Minibinder design against an NlpC/P60 domain protein from Novosphingobium guangzhouense

The target was an NlpC/P60 domain-containing protein from Novosphingobium guangzhouense, possibly represented here by a single domain. The site was formed mostly by loops, with small contributions from a helix and a strand, and it mixed arginines with nonpolar side chains. The binder was an 87-residue miniprotein. All structures, and all gains, losses and ties described here, were computed rather than measured.

Target sequence: MTAPMTGADLAAAALGLLGTPFRLHGREPGIALDCVGVIEAAFVRAGRAVHLANGYPLRNRAVPDDWLDPARLGMEVVDDALAPGDLLMVRPSPCQLHLALVVCPASVVHAHAGLRRVVRGTLPPEWPRLRHWRIISNPGN

Starting binder sequence: SEEIRKEIKSQVEYFRRRFEEEASNEEGLKKLYKELKSFLEYLAKRDPENREDFEEAIEFLEENGKISHFLGIAIIALDYLEEKLAA

In the starting model, binder helix 3 lay against the target's Leu58, Arg59, Arg61 and Cys95. Helix 4 covered the target's Phe22 to His25, Gln96, Ala113 and Gly114, and helix 1 reached target Arg116. All substitutions were in the binder. Each design was built on, and compared with, the current lead, meaning the best design up to that point.

Design 1. The combination of p.Ala57Asn, p.Ile73Val and p.Asp79Ser was predicted to destabilize the complex severely. Binder Ala57 had only grazed target Leu58, and Ile73 had rested on target Gln96. Asp79 had done more, lying against the target's Arg23 and Leu24, forming a salt bridge with the arginine and hydrogen bonding to the leucine backbone. Serine lacks the charge for that bridge, a plausible cause of the loss. However, the variant could not be placed reliably on the target, and no substitution could be singled out. The starting design remained the current lead.

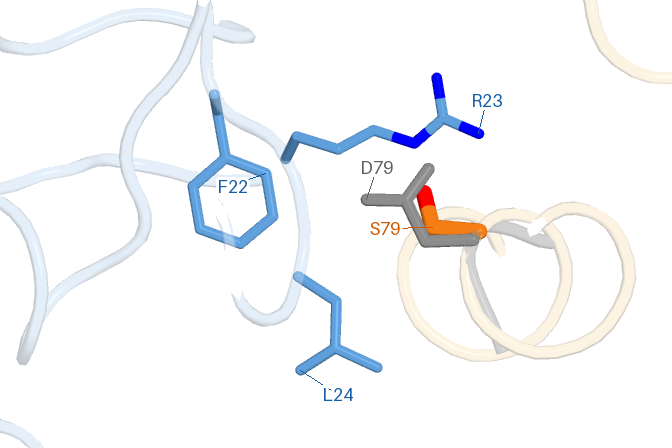
The p.Asp79Ser site near target Phe22, Arg23 and Leu24, with the variant laid onto the earlier pose, the old side chain in gray, the new one in orange and target residues in blue. In every panel, a dashed line is a polar contact in that particular model; only those that persist from model to model count as bonds in the text.

Design 2. On its own, p.Ile73Asn was predicted to stabilize the complex. Isoleucine in helix 4 had simply rested against target Gln96, whereas asparagine formed a hydrogen bond with it. An amide probably suited this polar neighbor better than a hydrocarbon did. Elsewhere, binder Asn64 settled against target Ser93 and binder His69 against target Pro92 and Trp127, which may also have helped. This design became the current lead.

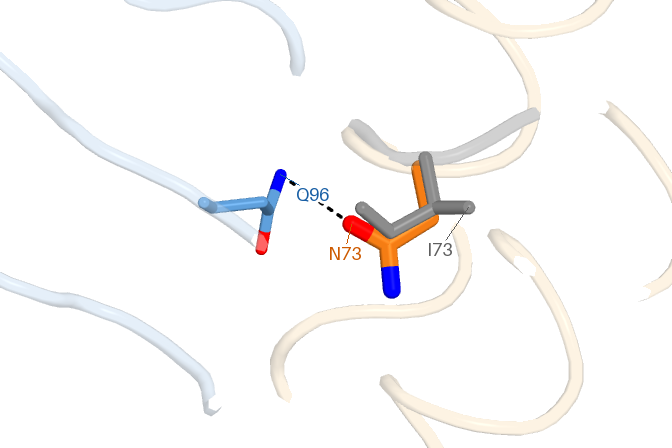
The p.Ile73Asn substitution beside target Gln96.

Design 3. Together, p.Glu59Phe, p.Ile75Leu and p.Tyr80Phe produced a large predicted destabilization and were discarded. In the current lead, binder Glu59 lay along target Arg59, Ile75 met the target's Phe22 and Arg116, and Tyr80 met its Leu24 and Leu58. The substitutions removed a negative charge, moved a side-chain branch and deleted a hydroxyl, respectively. With no dependable model of the new complex, it was unclear which of these mattered.

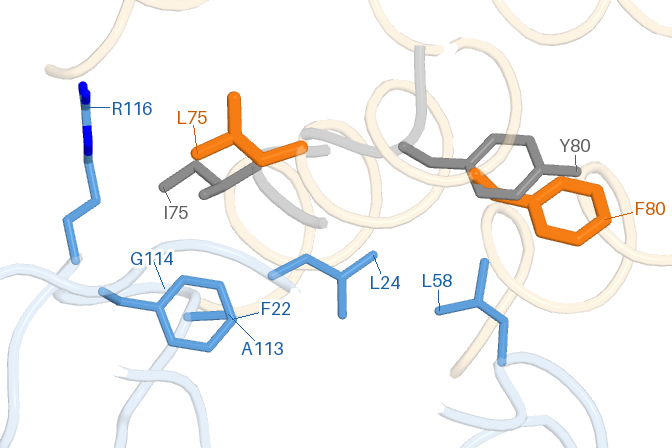
The p.Ile75Leu and p.Tyr80Phe substitutions among target Phe22, Leu24, Leu58, Ala113, Gly114 and Arg116.

Design 4. Introducing p.Lys66Arg, p.Asp79Val and p.Glu82Asp was predicted to destabilize the complex greatly, so none was kept. Binder Lys66, in a loop, had made only marginal contact with target Glu126, while Asp79 and Glu82 in helix 4 had both formed salt bridges with target Arg23. Valine removed the charge at 79, and aspartate shortened the reach at 82. Poorer pairing with Arg23 was a reasonable explanation, although the binding position was uncertain and the effects could not be separated.

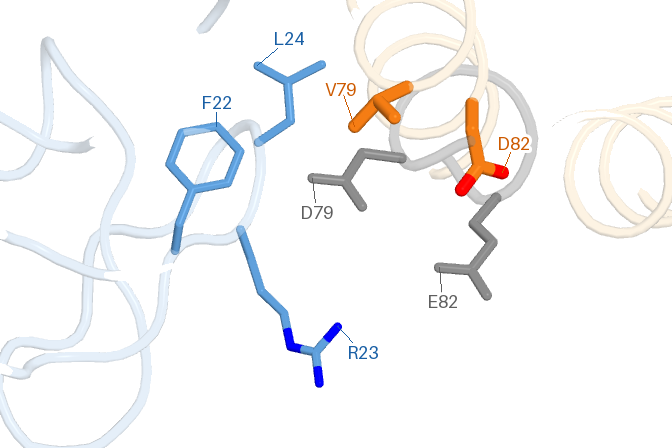
The p.Asp79Val and p.Glu82Asp substitutions near target Phe22, Arg23 and Leu24.

Design 5. With p.Glu83Gln, the predicted stability of the complex was essentially unchanged. Binder Glu83, in helix 4, had leaned on target His25 and hydrogen bonded to it. Glutamine kept a hydrogen bond to His25 and added one to the backbone of target Leu24. This suggested that a neutral polar group could do the job as well as a charged one. The current lead retained glutamate.

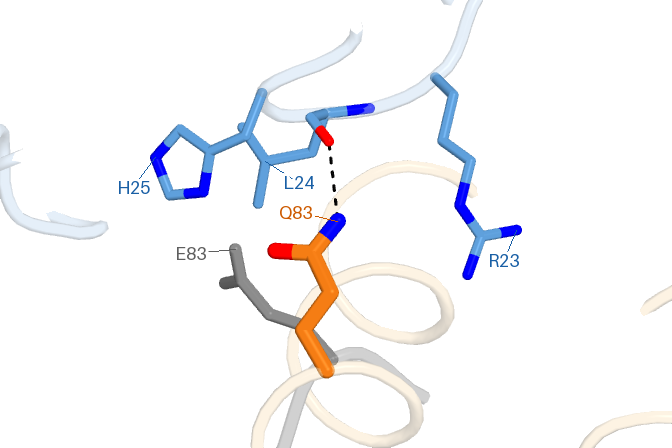
The p.Glu83Gln substitution near target Arg23, Leu24 and His25.

Design 6. The substitution p.His69Leu was predicted to stabilize the complex substantially. Both histidine and leucine at this helix 4 position sat against the target's Pro92 and Trp127, so a change of partners did not explain the gain. Those rings offer a largely nonpolar surface, which leucine can cover without burying polar nitrogen atoms. Leucine also favors a helix more than histidine does, and either property may have contributed. This design became the current lead.

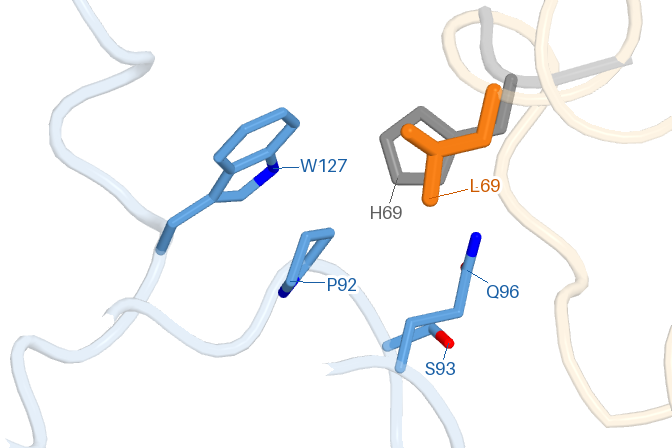
The p.His69Leu substitution near target Pro92, Ser93, Gln96 and Trp127.

Design 7. For p.Glu63Trp, the prediction was a much less stable complex. Binder Glu63, in helix 3, had formed salt bridges with the target's Arg59 and Arg61 while touching its Cys95. Tryptophan made no consistent contact with the target, and binder Phe60 also lost its contact with Cys95. A bulky, neutral ring apparently could not replace a carboxylate between the arginines. The substitution was dropped.

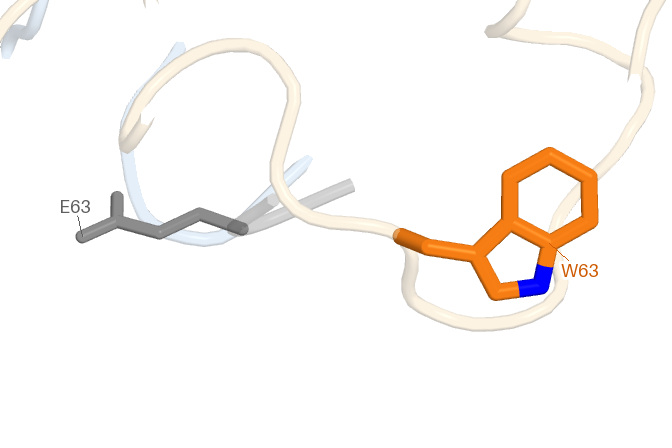
The p.Glu63Trp site, with the old binder laid onto the new pose and no target residue close enough to be drawn.

Design 8. Combining p.Glu56Asn, p.Leu69Glu and p.Glu82Lys was predicted to destabilize the complex sharply. Binder Glu56 had lain against the target's Leu58 and Arg59 and paired with the arginine's charge, which asparagine cannot do. Glutamate at 69 brought a charge to the position facing target Pro92 and Trp127, and lysine at 82 turned a partner of target Arg23 into a like charge. Any of these could have been costly, but no trustworthy arrangement emerged to distinguish them. The current lead stood.

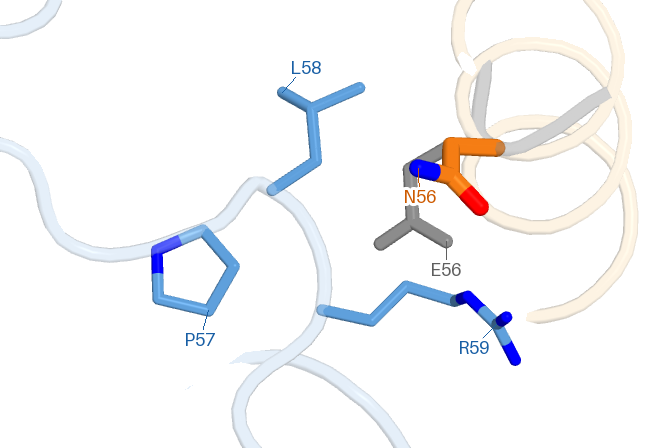
The p.Glu56Asn site near target Pro57, Leu58 and Arg59, with the variant laid onto the earlier pose.

Design 9. The p.Glu59Leu substitution had no appreciable effect on predicted stability and was not adopted. Leucine in helix 3 lay against target Arg59, as glutamate had. Although binder Glu59 had formed a salt bridge in the starting model, it had none in the current lead. Its charge therefore seemed dispensable, perhaps because binder Glu56 and Glu63 already paired with that arginine.

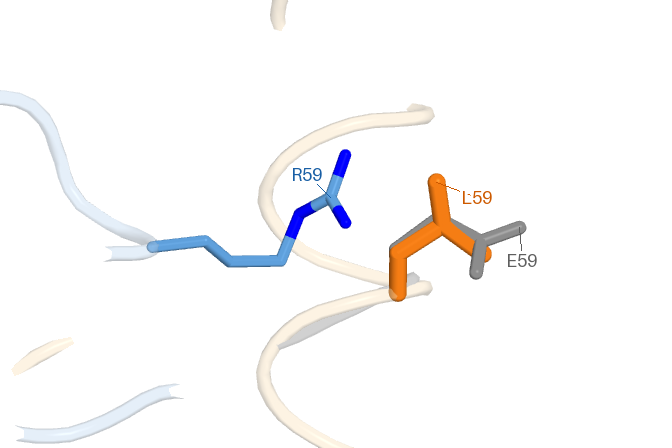
The p.Glu59Leu substitution beside target Arg59.

Design 10. Making p.Glu20Asp left the complex about as stable as before in the prediction. Both acids at this helix 1 position formed a salt bridge with target Arg116, so the pairing appeared to tolerate a side chain shorter by one carbon. The current lead did not change.

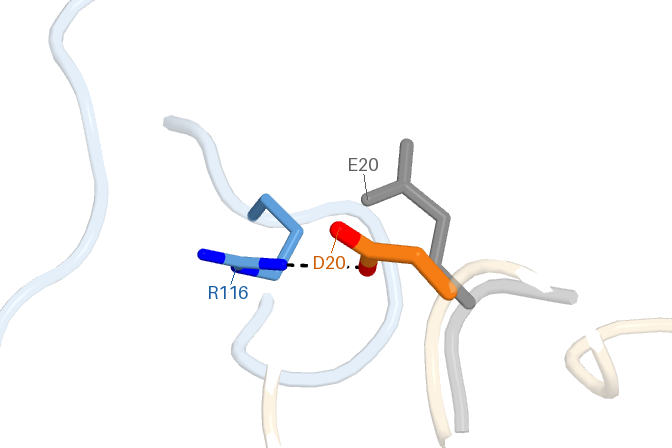
The p.Glu20Asp substitution beside target Arg116.

Design 11. In the binder loop, p.Lys66Leu was predicted to destabilize the complex. Lysine had brushed the target's Pro92 and Glu126, while leucine brushed only Pro92. Such faint contacts explained little, though the substitution may have removed a weak attraction to Glu126 or left a nonpolar group exposed to water. Lysine was retained.

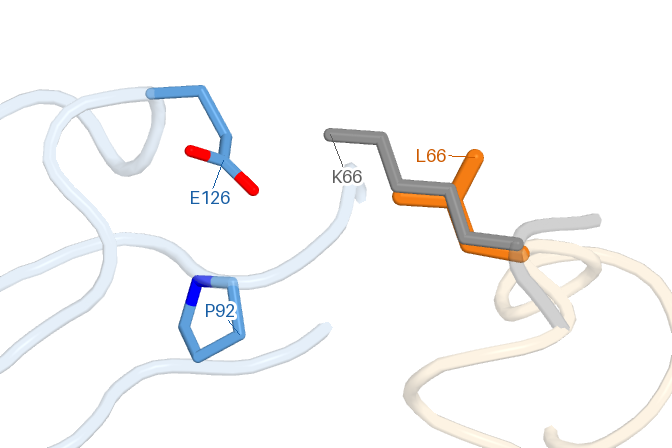
The p.Lys66Leu substitution near target Pro92 and Glu126.

Design 12. A large predicted destabilization followed p.Ala57Phe. Alanine in helix 3 had scarcely reached target Leu58, and phenylalanine made fuller contact with it, so the contacts alone did not account for the result. The ring may have crowded the interface or disturbed the binder's own helices. More nonpolar contact did not guarantee a better design, and alanine stayed.

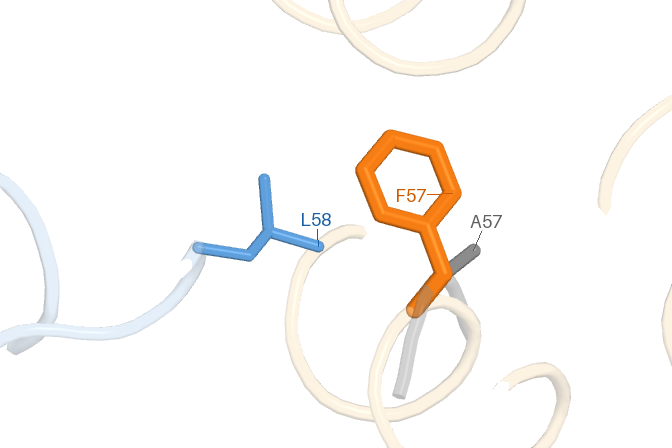
The p.Ala57Phe substitution beside target Leu58.

Design 13. The complex was predicted to be strongly destabilized by p.Glu63Asn. Glutamate's salt bridges to the target's Arg59 and Arg61 and its contact with Cys95 disappeared, and binder Asn64 no longer rested on target Ser93. The new asparagine instead hydrogen bonded to target Asp9, outside the site, which suggested that the binder had shifted. Since a small polar residue also fared badly, the bulk of tryptophan was unlikely to be the whole explanation for design 7. Glutamate was kept.

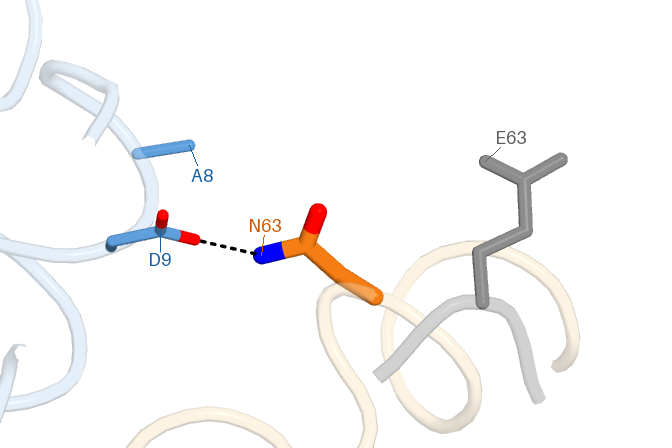
The p.Glu63Asn site near target Ala8 and Asp9, with the old binder laid onto the new pose.

Design 14. The single substitution p.Asp79Glu was predicted to destabilize the complex severely and was rejected. Aspartate had fitted against the target's Arg23 and Leu24, combining a salt bridge with a hydrogen bond to the Leu24 backbone. Glutamate preserved the charge, yet the variant had no well-defined position on the target. A backbone partner has little freedom to move, so the extra carbon probably spoiled a close geometric fit. The results with serine and valine agreed with a specific need for aspartate, although those designs carried other substitutions.

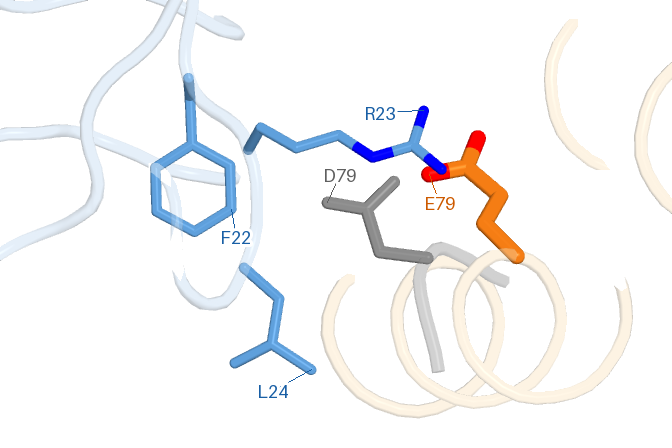
The p.Asp79Glu site near target Phe22, Arg23 and Leu24, with the variant laid onto the earlier pose.

Design 15. Jointly, p.Glu20Asp, p.Asn64Gly and p.Ile75Val were predicted to stabilize the complex. Binder Asp20 kept the salt bridge to target Arg116. In the loop, Asn64 had rested on target Ser93, whereas glycine only skimmed Ser93 and Gln96. Binder Ile75 had touched only target Phe22 in the current lead, but the smaller valine met Phe22, Ala113 and Arg116. Valine may have let helix 4 sit closer, and glycine may have relaxed the loop. Because p.Glu20Asp alone had been neutral, the other substitutions were the likelier contributors, but neither was tested separately. All three passed into the new current lead.

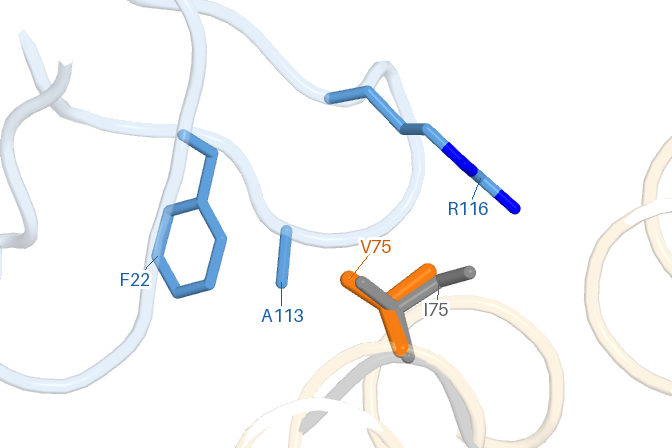
The p.Ile75Val substitution near target Phe22, Ala113 and Arg116.

Design 16. With p.Glu63Pro, the complex was predicted to lose much of its stability. Proline kept no persistent target contact, giving up glutamate's interactions with the target's Arg59, Arg61 and Cys95. Binder Glu59 gained a salt bridge to target Arg59, evidently without compensating. Proline may also have distorted helix 3, but loss of the carboxylate was the feature it shared with tryptophan and asparagine. It was not carried forward.

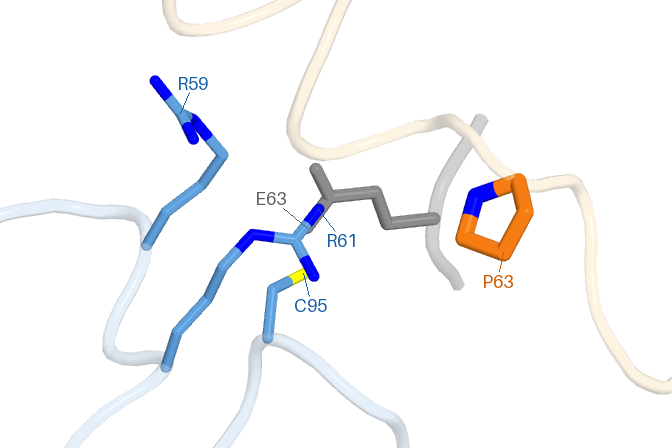
The p.Glu63Pro substitution near target Arg59, Arg61 and Cys95.

Design 15 was the best overall, carrying p.Glu20Asp, p.Asn64Gly, p.His69Leu, p.Ile73Asn and p.Ile75Val. Its interface was modelled with confidence, and its complex was predicted to be far more stable than that of the starting design.

Final binder sequence: SEEIRKEIKSQVEYFRRRFDEEASNEEGLKKLYKELKSFLEYLAKRDPENREDFEEAIEFLEEGGKISLFLGNAVIALDYLEEKLAA

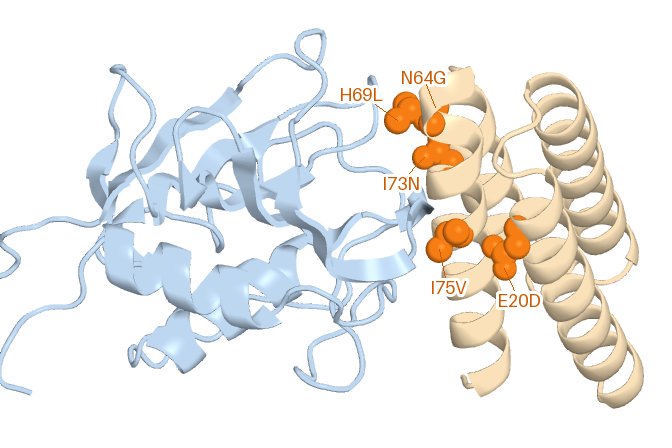
The whole final complex, with the target in pale blue, the binder in pale orange and the side chains that differ from the start as orange spheres.

The predictions favored a binder that met the target's arginines with precisely placed acids. The clearest requirements were binder Glu63, facing target Arg59 and Arg61, and binder Asp79, facing target Arg23 and the Leu24 backbone. Binder Glu56 and Glu82 also paired with Arg59 and Arg23, respectively, though neither was tested alone. Either acid served at binder position 20, opposite target Arg116, while positions 59 and 83 each tolerated a neutral replacement.

Around these charges, the models favored leucine at binder position 69, by target Pro92, and asparagine at 73, hydrogen bonded to target Gln96. Binder Phe60, Val75, Ile76 and Tyr80 covered the nonpolar surface formed by the target's Phe22, Leu24, Leu58, Cys95 and Ala113, with Val75 and Gly64 supported only as part of a combination. The predictions argued against removing the acid at 63, lengthening the one at 79, placing a bulky ring at 57 or exchanging the loop lysine at 66 for leucine.